The target was an MmcQ/YjbR family DNA-binding protein from Algimonas, and the sequence used here may represent just one domain of it.

Target sequence: MSVNTTTSDAHVHTVAIALTSAFMTEQWMGSHVYKVGDAERFKMFAILSPGQSKLTLKTASPDIADLLIQAGVAERNAHLPRGGWVALKLDLLSPDDVSERLTASHALVAATLPKVIQKKFGLD

The binder was a helical minibinder of 79 residues, which began as: SLMKRIILAIIRALIRILDRLLDMVDEEYERRRREREARGETEETEELVRIFDRLDAIEQGLIDRKMGLAALEAQIEAQ

The predicted pose of the binder on its target:
Amino acid sequence: MSVNTTTSDAHVHTVAIALTSAFMTEQWMGSHVYKVGDAERFKMFAILSPGQSKLTLKTASPDIADLLIQAGVAERNAHLPRGGWVALKLDLLSPDDVSERLTASHALVAATLPKVIQKKFGLD
Amino acid sequence: SLMKRIILAIIRALIRILDRLLDMVDEEYERRRREREARGETEETEELVRIFDRLDAIEQGLIDRKMGLAALEAQIEAQ
Repeated sequence: MSVNTTTSDAHVHTVAIALTSAFMTEQWMGSHVYKVGDAERFKMFAILSPGQSKLTLKTASPDIADLLIQAGVAERNAHLPRGGWVALKLDLLSPDDVSERLTASHALVAATLPKVIQKKFGLD
Repeated sequence: SLMKRIILAIIRALIRILDRLLDMVDEEYERRRREREARGETEETEELVRIFDRLDAIEQGLIDRKMGLAALEAQIEAQ
């Protein structure tokens, strides 16, 4: 029987690049890094490790990250231990859940840009 | 091998240095935010925009270098 509560790498990609002013670069020996802005001015909002069923993204706070970890659907990313970042376990999360988290991460990161820059990219 | 151990030790030391620099950037962000809130400022001035923009660029450069080293560390360990 298929597992309806898992999320594919393809789903992550499709949702992430559809977000306003979002794009992807391959960095760090094969990671898919999703960024908001453009090539000259951007912030990273998600990191997909292809084939690893892990998606690192920003949550609203360290407390939210802790709740996701306690629920067993996420873990810390050792390289991003601060700021509410968490590695979601894609094999335990539905596509709708992952889409909501991607959308939230994009919005949180975009909100840290100066207002003038947010207006430039239509993020306000 | 000895060479592998030496290379990994160097990579790990560089990652630790980058983490300390990232902590310093985070501390600078928080310090400026708290000072702005204490003064009751709600407007973004051109000076504040430039300062946060510079801090963003520094943070992104440090993260990029750290993540590159972490990927290299993982690749070497897998060998």

The site on the target mixed greasy side chains with positive charge. Q27, W28 and M29 ran from a strand into a loop, while R41, F42, K43 and M44 ran from a loop into a strand. Another loop supplied H79, L80, P81 and R82, and a partly helical stretch from T112 to K119 completed the surface. The starting binder met this site mostly through its second helix, with some contact from its first helix and the connecting loop.

Every structure and outcome described here was computed, and none comes from a binding measurement. A script chose the mutations, and each design was built on and compared with the best one so far, the incumbent.

The first design made the mutation D19I in the binder's first helix, and it was predicted to be deleterious. D19 had only grazed target R82, and the isoleucine variant could not be placed on the target with confidence. Losing a negative charge near an arginine may have mattered, but so faint a contact explains little. The starting design remained the incumbent.

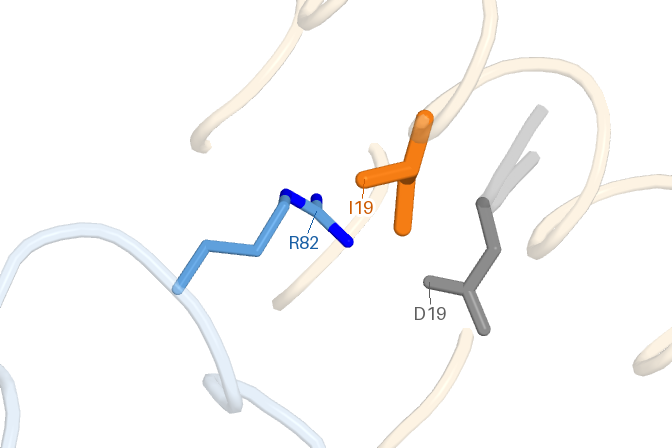
D19I laid onto the earlier design's pose near target R82, with the old side chain in gray, the new one in orange and the target in blue. Here and below, any dashes link polar atoms that lie close in one sampled model; the discussion ignores those that don't recur across predictions.

D23E lengthened an acidic side chain one turn along the same helix, with a neutral predicted effect. Aspartate had formed a salt bridge with target R82, and glutamate kept that bridge while also resting against the arginine. Binder Q60 picked up a hydrogen bond to the backbone of target M44 as well. Either acid seemed to serve, and the mutation was not kept.

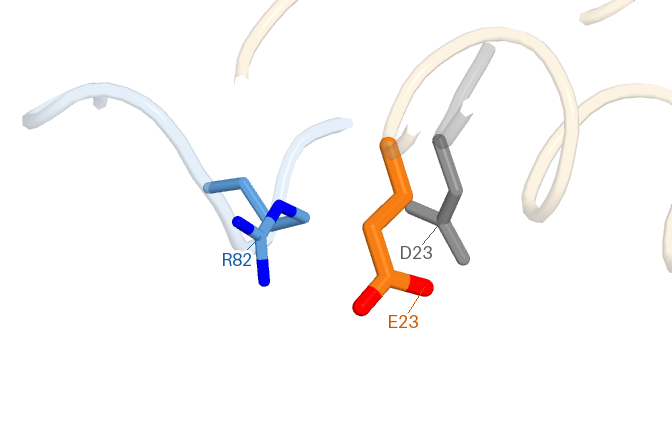
D23E beside target R82.

With E73R, a charge reversal late in the second helix, the modelled interface improved. The glutamate had no consistent partner on the target, and the arginine only brushed target H79. The hydrogen bond from binder Q60 to the backbone of target M44 appeared again, but it had also appeared in the neutral D23E design, so the contacts do not clearly account for the gain. This design became the incumbent.

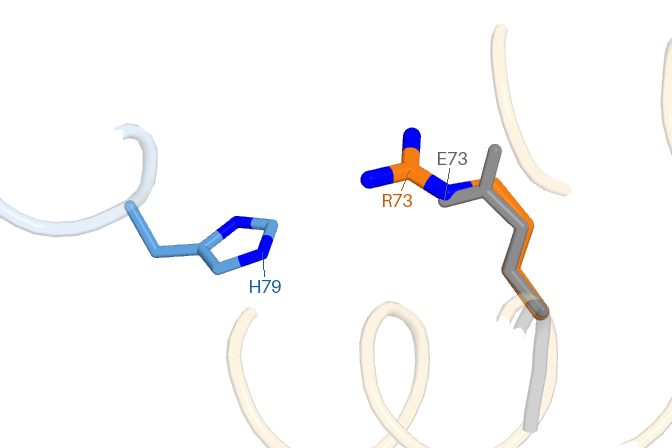
E73R with target H79.

A71N, also in the second helix, made the binder far less likely to bind, by the model. The alanine's methyl group had nestled against target W28 and M29, and with asparagine no reliable pose emerged. A larger, polar amide probably fitted badly against those nonpolar side chains, where it would shed water with little in return. The alanine stayed.

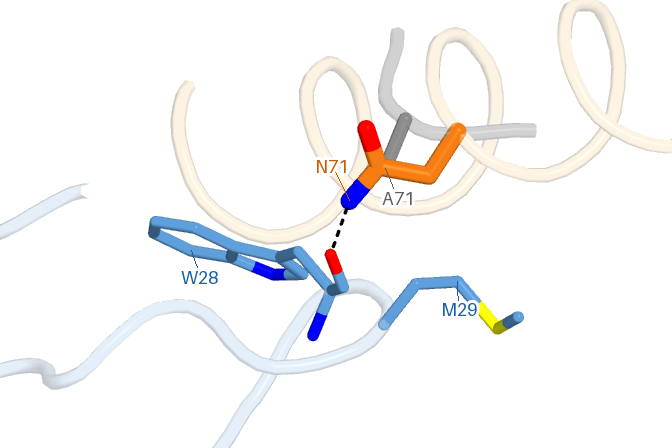
A71N with target W28 and M29.

Q60E exchanged an amide for an acid in the middle of the second helix, and the design was predicted to bind more weakly. Glutamine had lain against target K43 and hydrogen bonded to the backbone of target M44. Glutamate still made a bond to that backbone and touched target F42, K43 and M44, so lost contact was not the explanation. One possibility is the cost of partly burying a charge, which is higher than for a neutral amide. Q60 was retained.

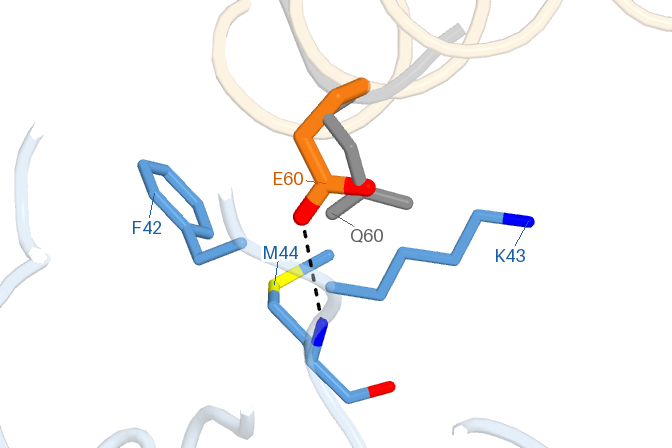
Q60E alongside target F42, K43 and M44.

D56N made the opposite exchange, acid to amide, one turn earlier, and was predicted to be beneficial. The aspartate had formed salt bridges with target R41 and K43. Asparagine gave these up, hydrogen bonding instead to the backbone of target F42 and to K43, against which it still lay. An amide can donate a hydrogen bond as well as accept one, which may suit an exposed piece of backbone better than a carboxylate does.

The surroundings shifted too. Binder F52 settled against target K43, L113 and P114, while binder D53 and Q60 lost their packing with target R41 and K43, respectively. D56N joined E73R in the incumbent.

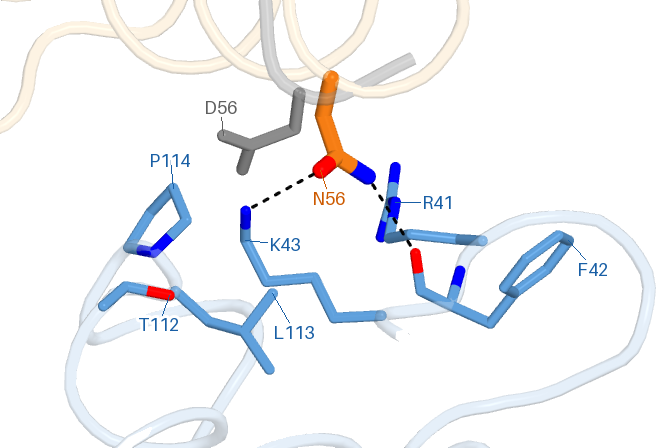
D56N with target R41, F42, K43 and the T112 to P114 segment.

Near the end of the second helix, Q75R left the modelled interface about as good as before. Glutamine and arginine both leaned on target M29, presumably through the methylene groups that each carries, and the new charge found no partner. Binder F52 slipped off target K43 without evident cost. The incumbent was unchanged.

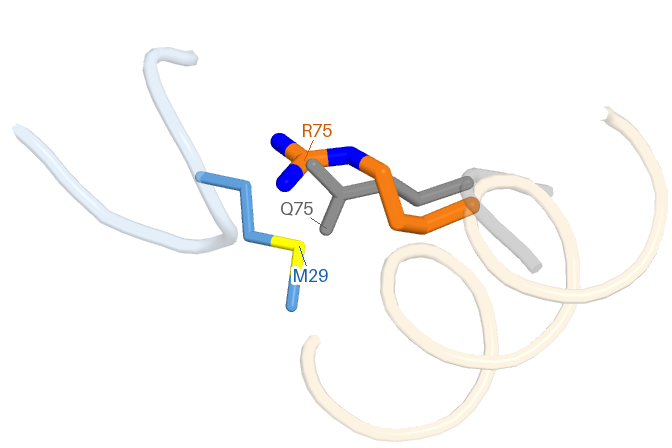
Q75R next to target M29.

The next design combined F52Y and N56K in the second helix, and the modelled interface deteriorated sharply. F52 had been in contact with target K43, T112, L113, P114 and I117, and N56 had held its hydrogen bonds to target F42 and K43. The double mutant had no dependable placement. A lysine at 56 could have been repelled by target R41 and K43, or the tyrosine hydroxyl could have crowded its neighbours, but the two effects cannot be separated. Both mutations were dropped.

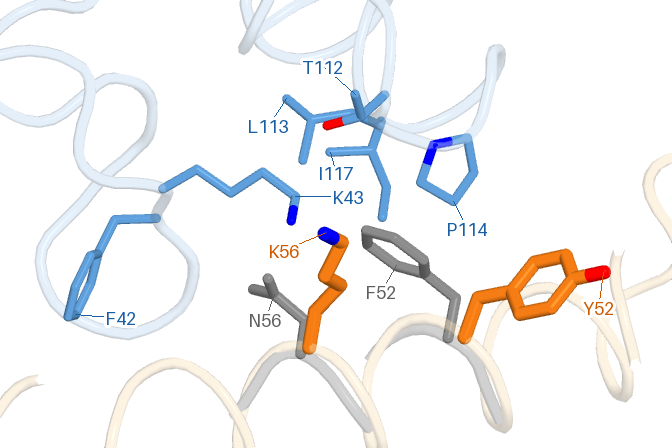
F52Y and N56K laid onto the earlier design's pose, with target F42, K43, T112, L113, P114 and I117.

A70T put a small, branched side chain on the second helix and was predicted to be neutral. Threonine sat against target H79, as alanine had. Binder D53, I63 and D64 gained packing with target R41, L80 and W28, respectively, while binder F52 lost touch with target I117. The position evidently had room for a little more bulk, but the added contacts brought no overall advantage, and alanine was kept.

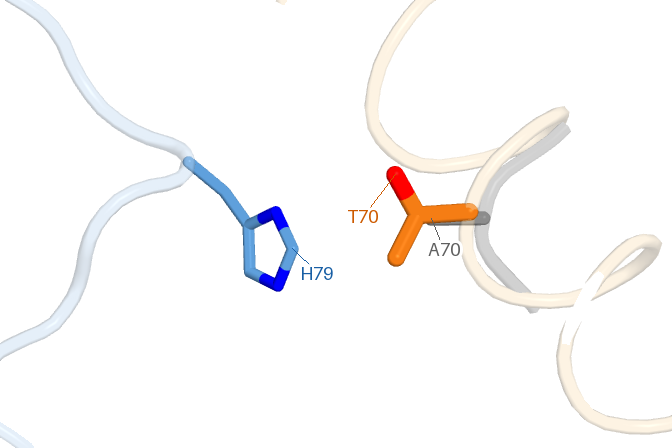
A70T beside target H79.

D64W, further back along that helix, was predicted to bind much more weakly. The aspartate had hydrogen bonded to target Q27 and W28, and its backbone had bonded to W28 too. With tryptophan, the model could not settle on a trustworthy complex. The likely reading is that a bulky ring could neither reproduce the carboxylate's bonds nor fit in its space. D64 remained.

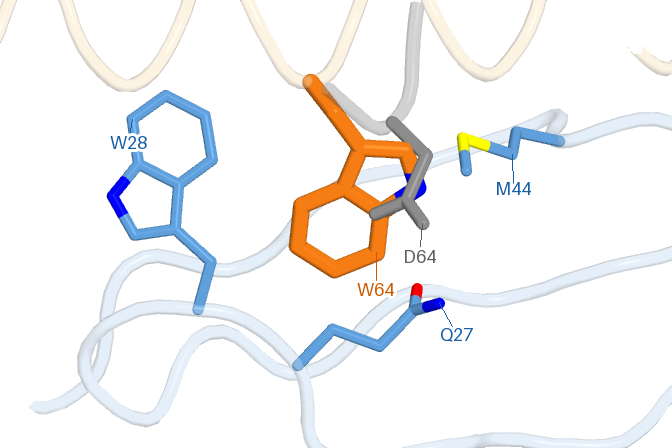
D64W with target Q27, W28 and M44.

D53L and G68Y arrived together on the second helix, and the pair made binding more likely, by the model. At 53, a salt bridge with target R41 gave way to leucine packing against target R41 and I117. At 68, a glycine that had scarcely reached target W28 became a tyrosine lying against target W28 and M29. Meanwhile, binder F52 and Q75 eased away from target I117 and M29, respectively.

Both mutations added nonpolar contact, and an aromatic ring is a natural partner for tryptophan and methionine. Neither was tested alone, however, so the credit belongs to the pair. Both were carried into the new incumbent.

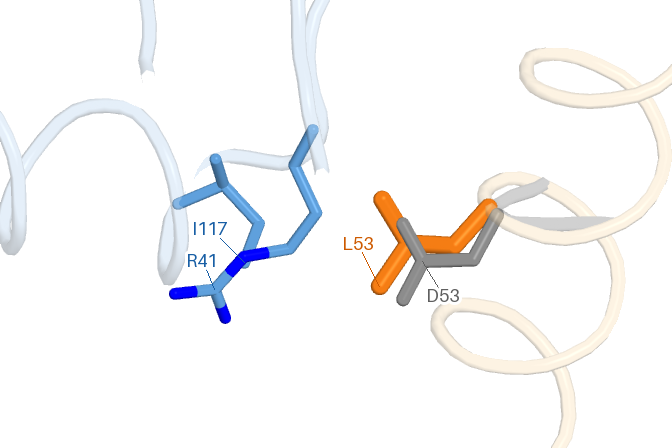
D53L with target R41 and I117.

R32Q removed a positive charge from the first helix and made no appreciable difference to predicted binding. Neither side chain had a lasting contact with the target, which is consistent with a position outside the interface. The mutation was not adopted.

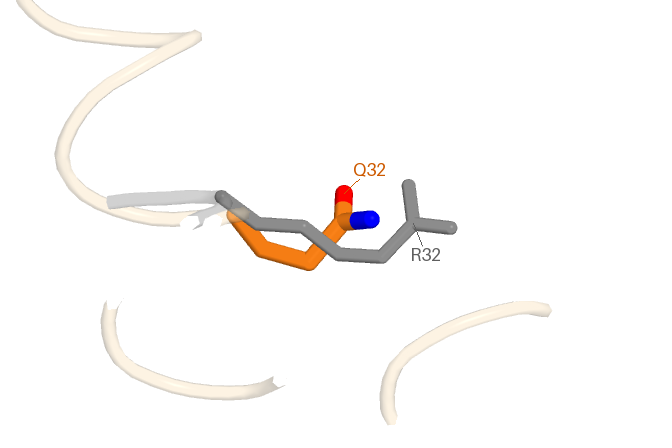
R32Q, with no target residue close enough to be drawn.

I63Y, in the middle of the second helix, was predicted to be strongly deleterious. Isoleucine had made only glancing contact with target W28 and M44, whereas tyrosine pressed against both and against target L80. Further away, binder V49 lost target V116, binder L53 lost target I117, and binder N56 lost its hydrogen bond to target K43. The larger ring may have won its local contacts by shifting the rest of the binder. The incumbent kept its isoleucine.

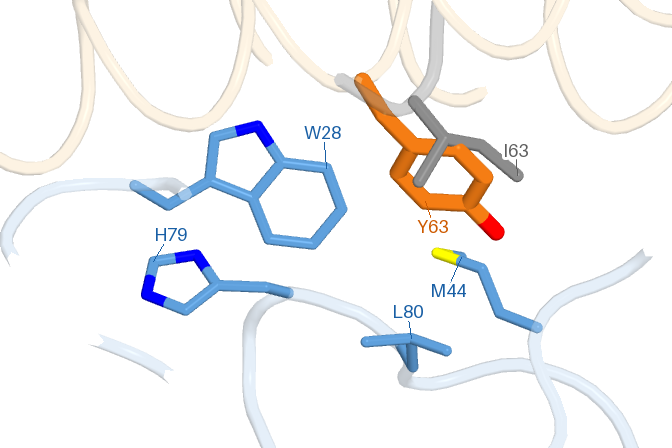
I63Y among target W28, M44, H79 and L80.

When D23Q neutralised an acid in the first helix, the modelled interface held steady. The salt bridge with target R82 disappeared, and glutamine made no regular contact in its place. Taken with the neutral D23E design, this suggested that the bridge contributed little, as is often true of charge pairs exposed to water. The incumbent stood.

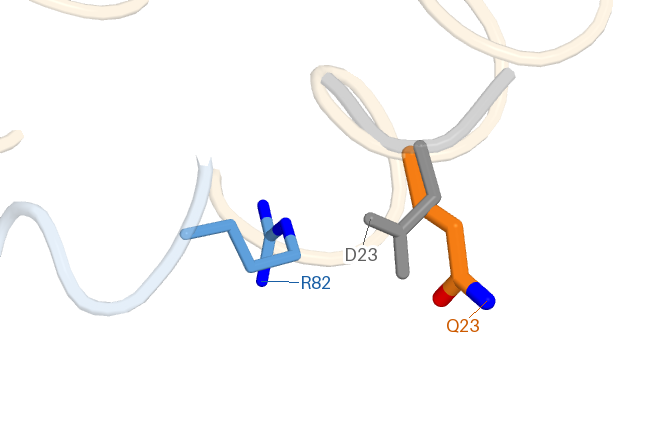
D23Q with target R82.

Q75L placed a hydrophobic side chain near the end of the second helix, and the design was about as likely to bind as the incumbent, by the model. By this stage Q75 only skimmed target M29, and leucine did the same. With arginine also tolerated earlier, position 75 looked peripheral, and glutamine stayed.

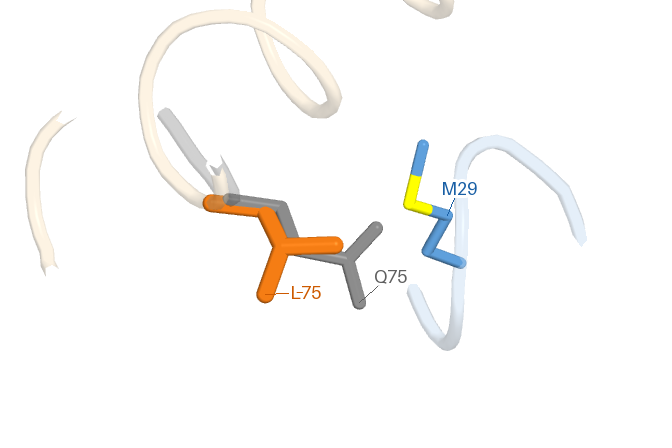
Q75L near target M29.

F52D replaced an aromatic ring in the second helix with a short acid, and the binder was predicted to bind more tightly. Phenylalanine had rested on target K43, L113 and P114, while aspartate hardly reached P114. The new contacts were on the first helix, where binder D26 met target P81 and R82, and binder Y29 met target K43. Binder D23 lost its salt bridge with target R82, and binder A70 came away from target H79.

Removing the ring may have let the first helix move closer, and a negative charge may have suited this basic part of the target, although D52 formed no salt bridge. F52D was carried forward.

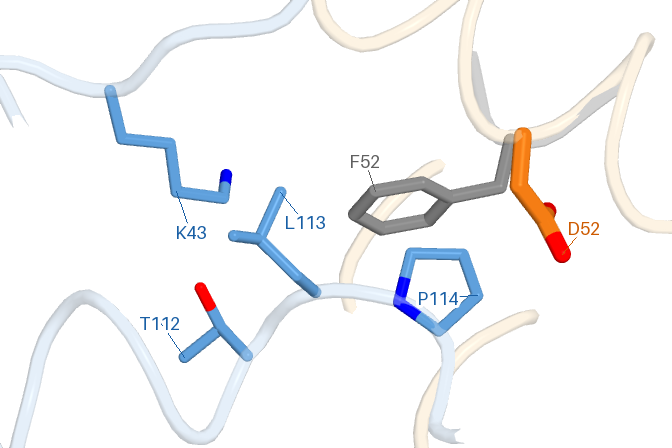
F52D with target K43, T112, L113 and P114.

I63Y was then tried on this new incumbent, and the modelled interface deteriorated, though less severely than before. Here isoleucine had fitted against target M44 and L80. Tyrosine contacted target W28, M44 and P81 and hydrogen bonded to the backbone of target H79. Binder D23 and A70 regained their old partners, but binder D26 lost target P81, and binder Y29 lost target K43 and T112. In both backgrounds, tyrosine gained contacts locally while others were lost at a distance, suggesting that it was too large for this spot. It was not kept.

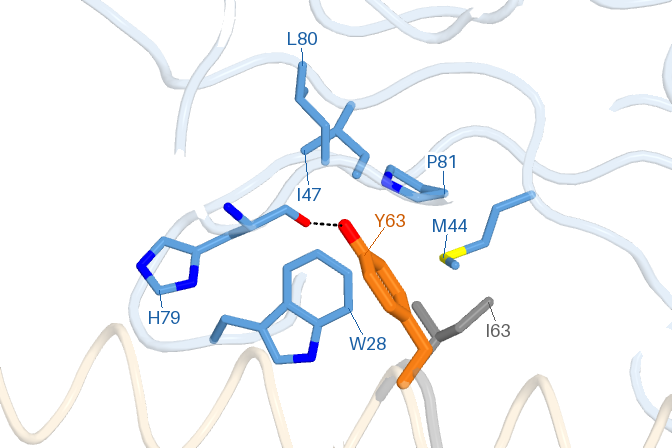
I63Y with target W28, M44, I47, H79, L80 and P81.

The best design overall was therefore the one that introduced F52D, which also carried D53L, D56N, G68Y and E73R. By the model, it was far more likely to bind than the starting design, and its interface was predicted with confidence.

Final sequence: SLMKRIILAIIRALIRILDRLLDMVDEEYERRRREREARGETEETEELVRIDLRLNAIEQGLIDRKMYLAALRAQIEAQ

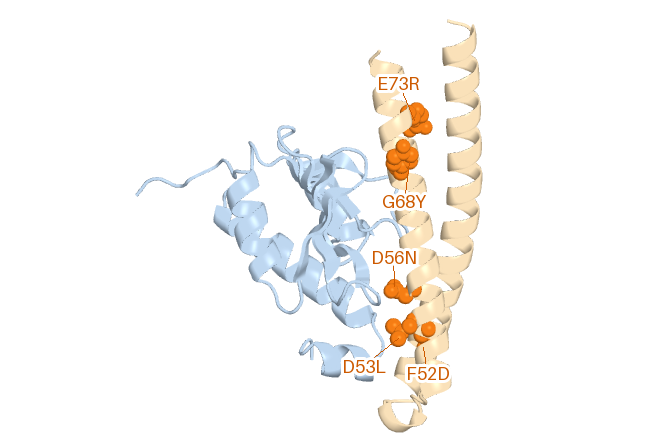
The whole final complex, with the target in pale blue, the binder in pale orange and the side chains that differ from the start as orange spheres.

For this target, the predictions favored a second helix that paired polar groups with polar partners and laid nonpolar ones on the greasy patches. Neutral amides were preferred to acids at binder positions 56 and 60, where they bonded to the backbone of target F42 and M44, despite the positive charges nearby. Aspartate at 64 suited target Q27 and W28. Target W28 and M29 were covered by binder M67, Y68, L72 and a small alanine at 71, while binder V49 and L53 covered target P114 and I117. Leucine at 53 and tyrosine at 68 were supported only as a pair.

The predictions also favored aspartate over phenylalanine at 52, which came with closer contact from binder D26 and Y29, and arginine over glutamate at 73, for unclear reasons. Binder positions 23, 32, 70 and 75 were indifferent to the substitutions tried. The changes to avoid, by the model, were large aromatics at 63 or 64, asparagine at 71, glutamate at 60, isoleucine at 19, and the combination of tyrosine at 52 with lysine at 56.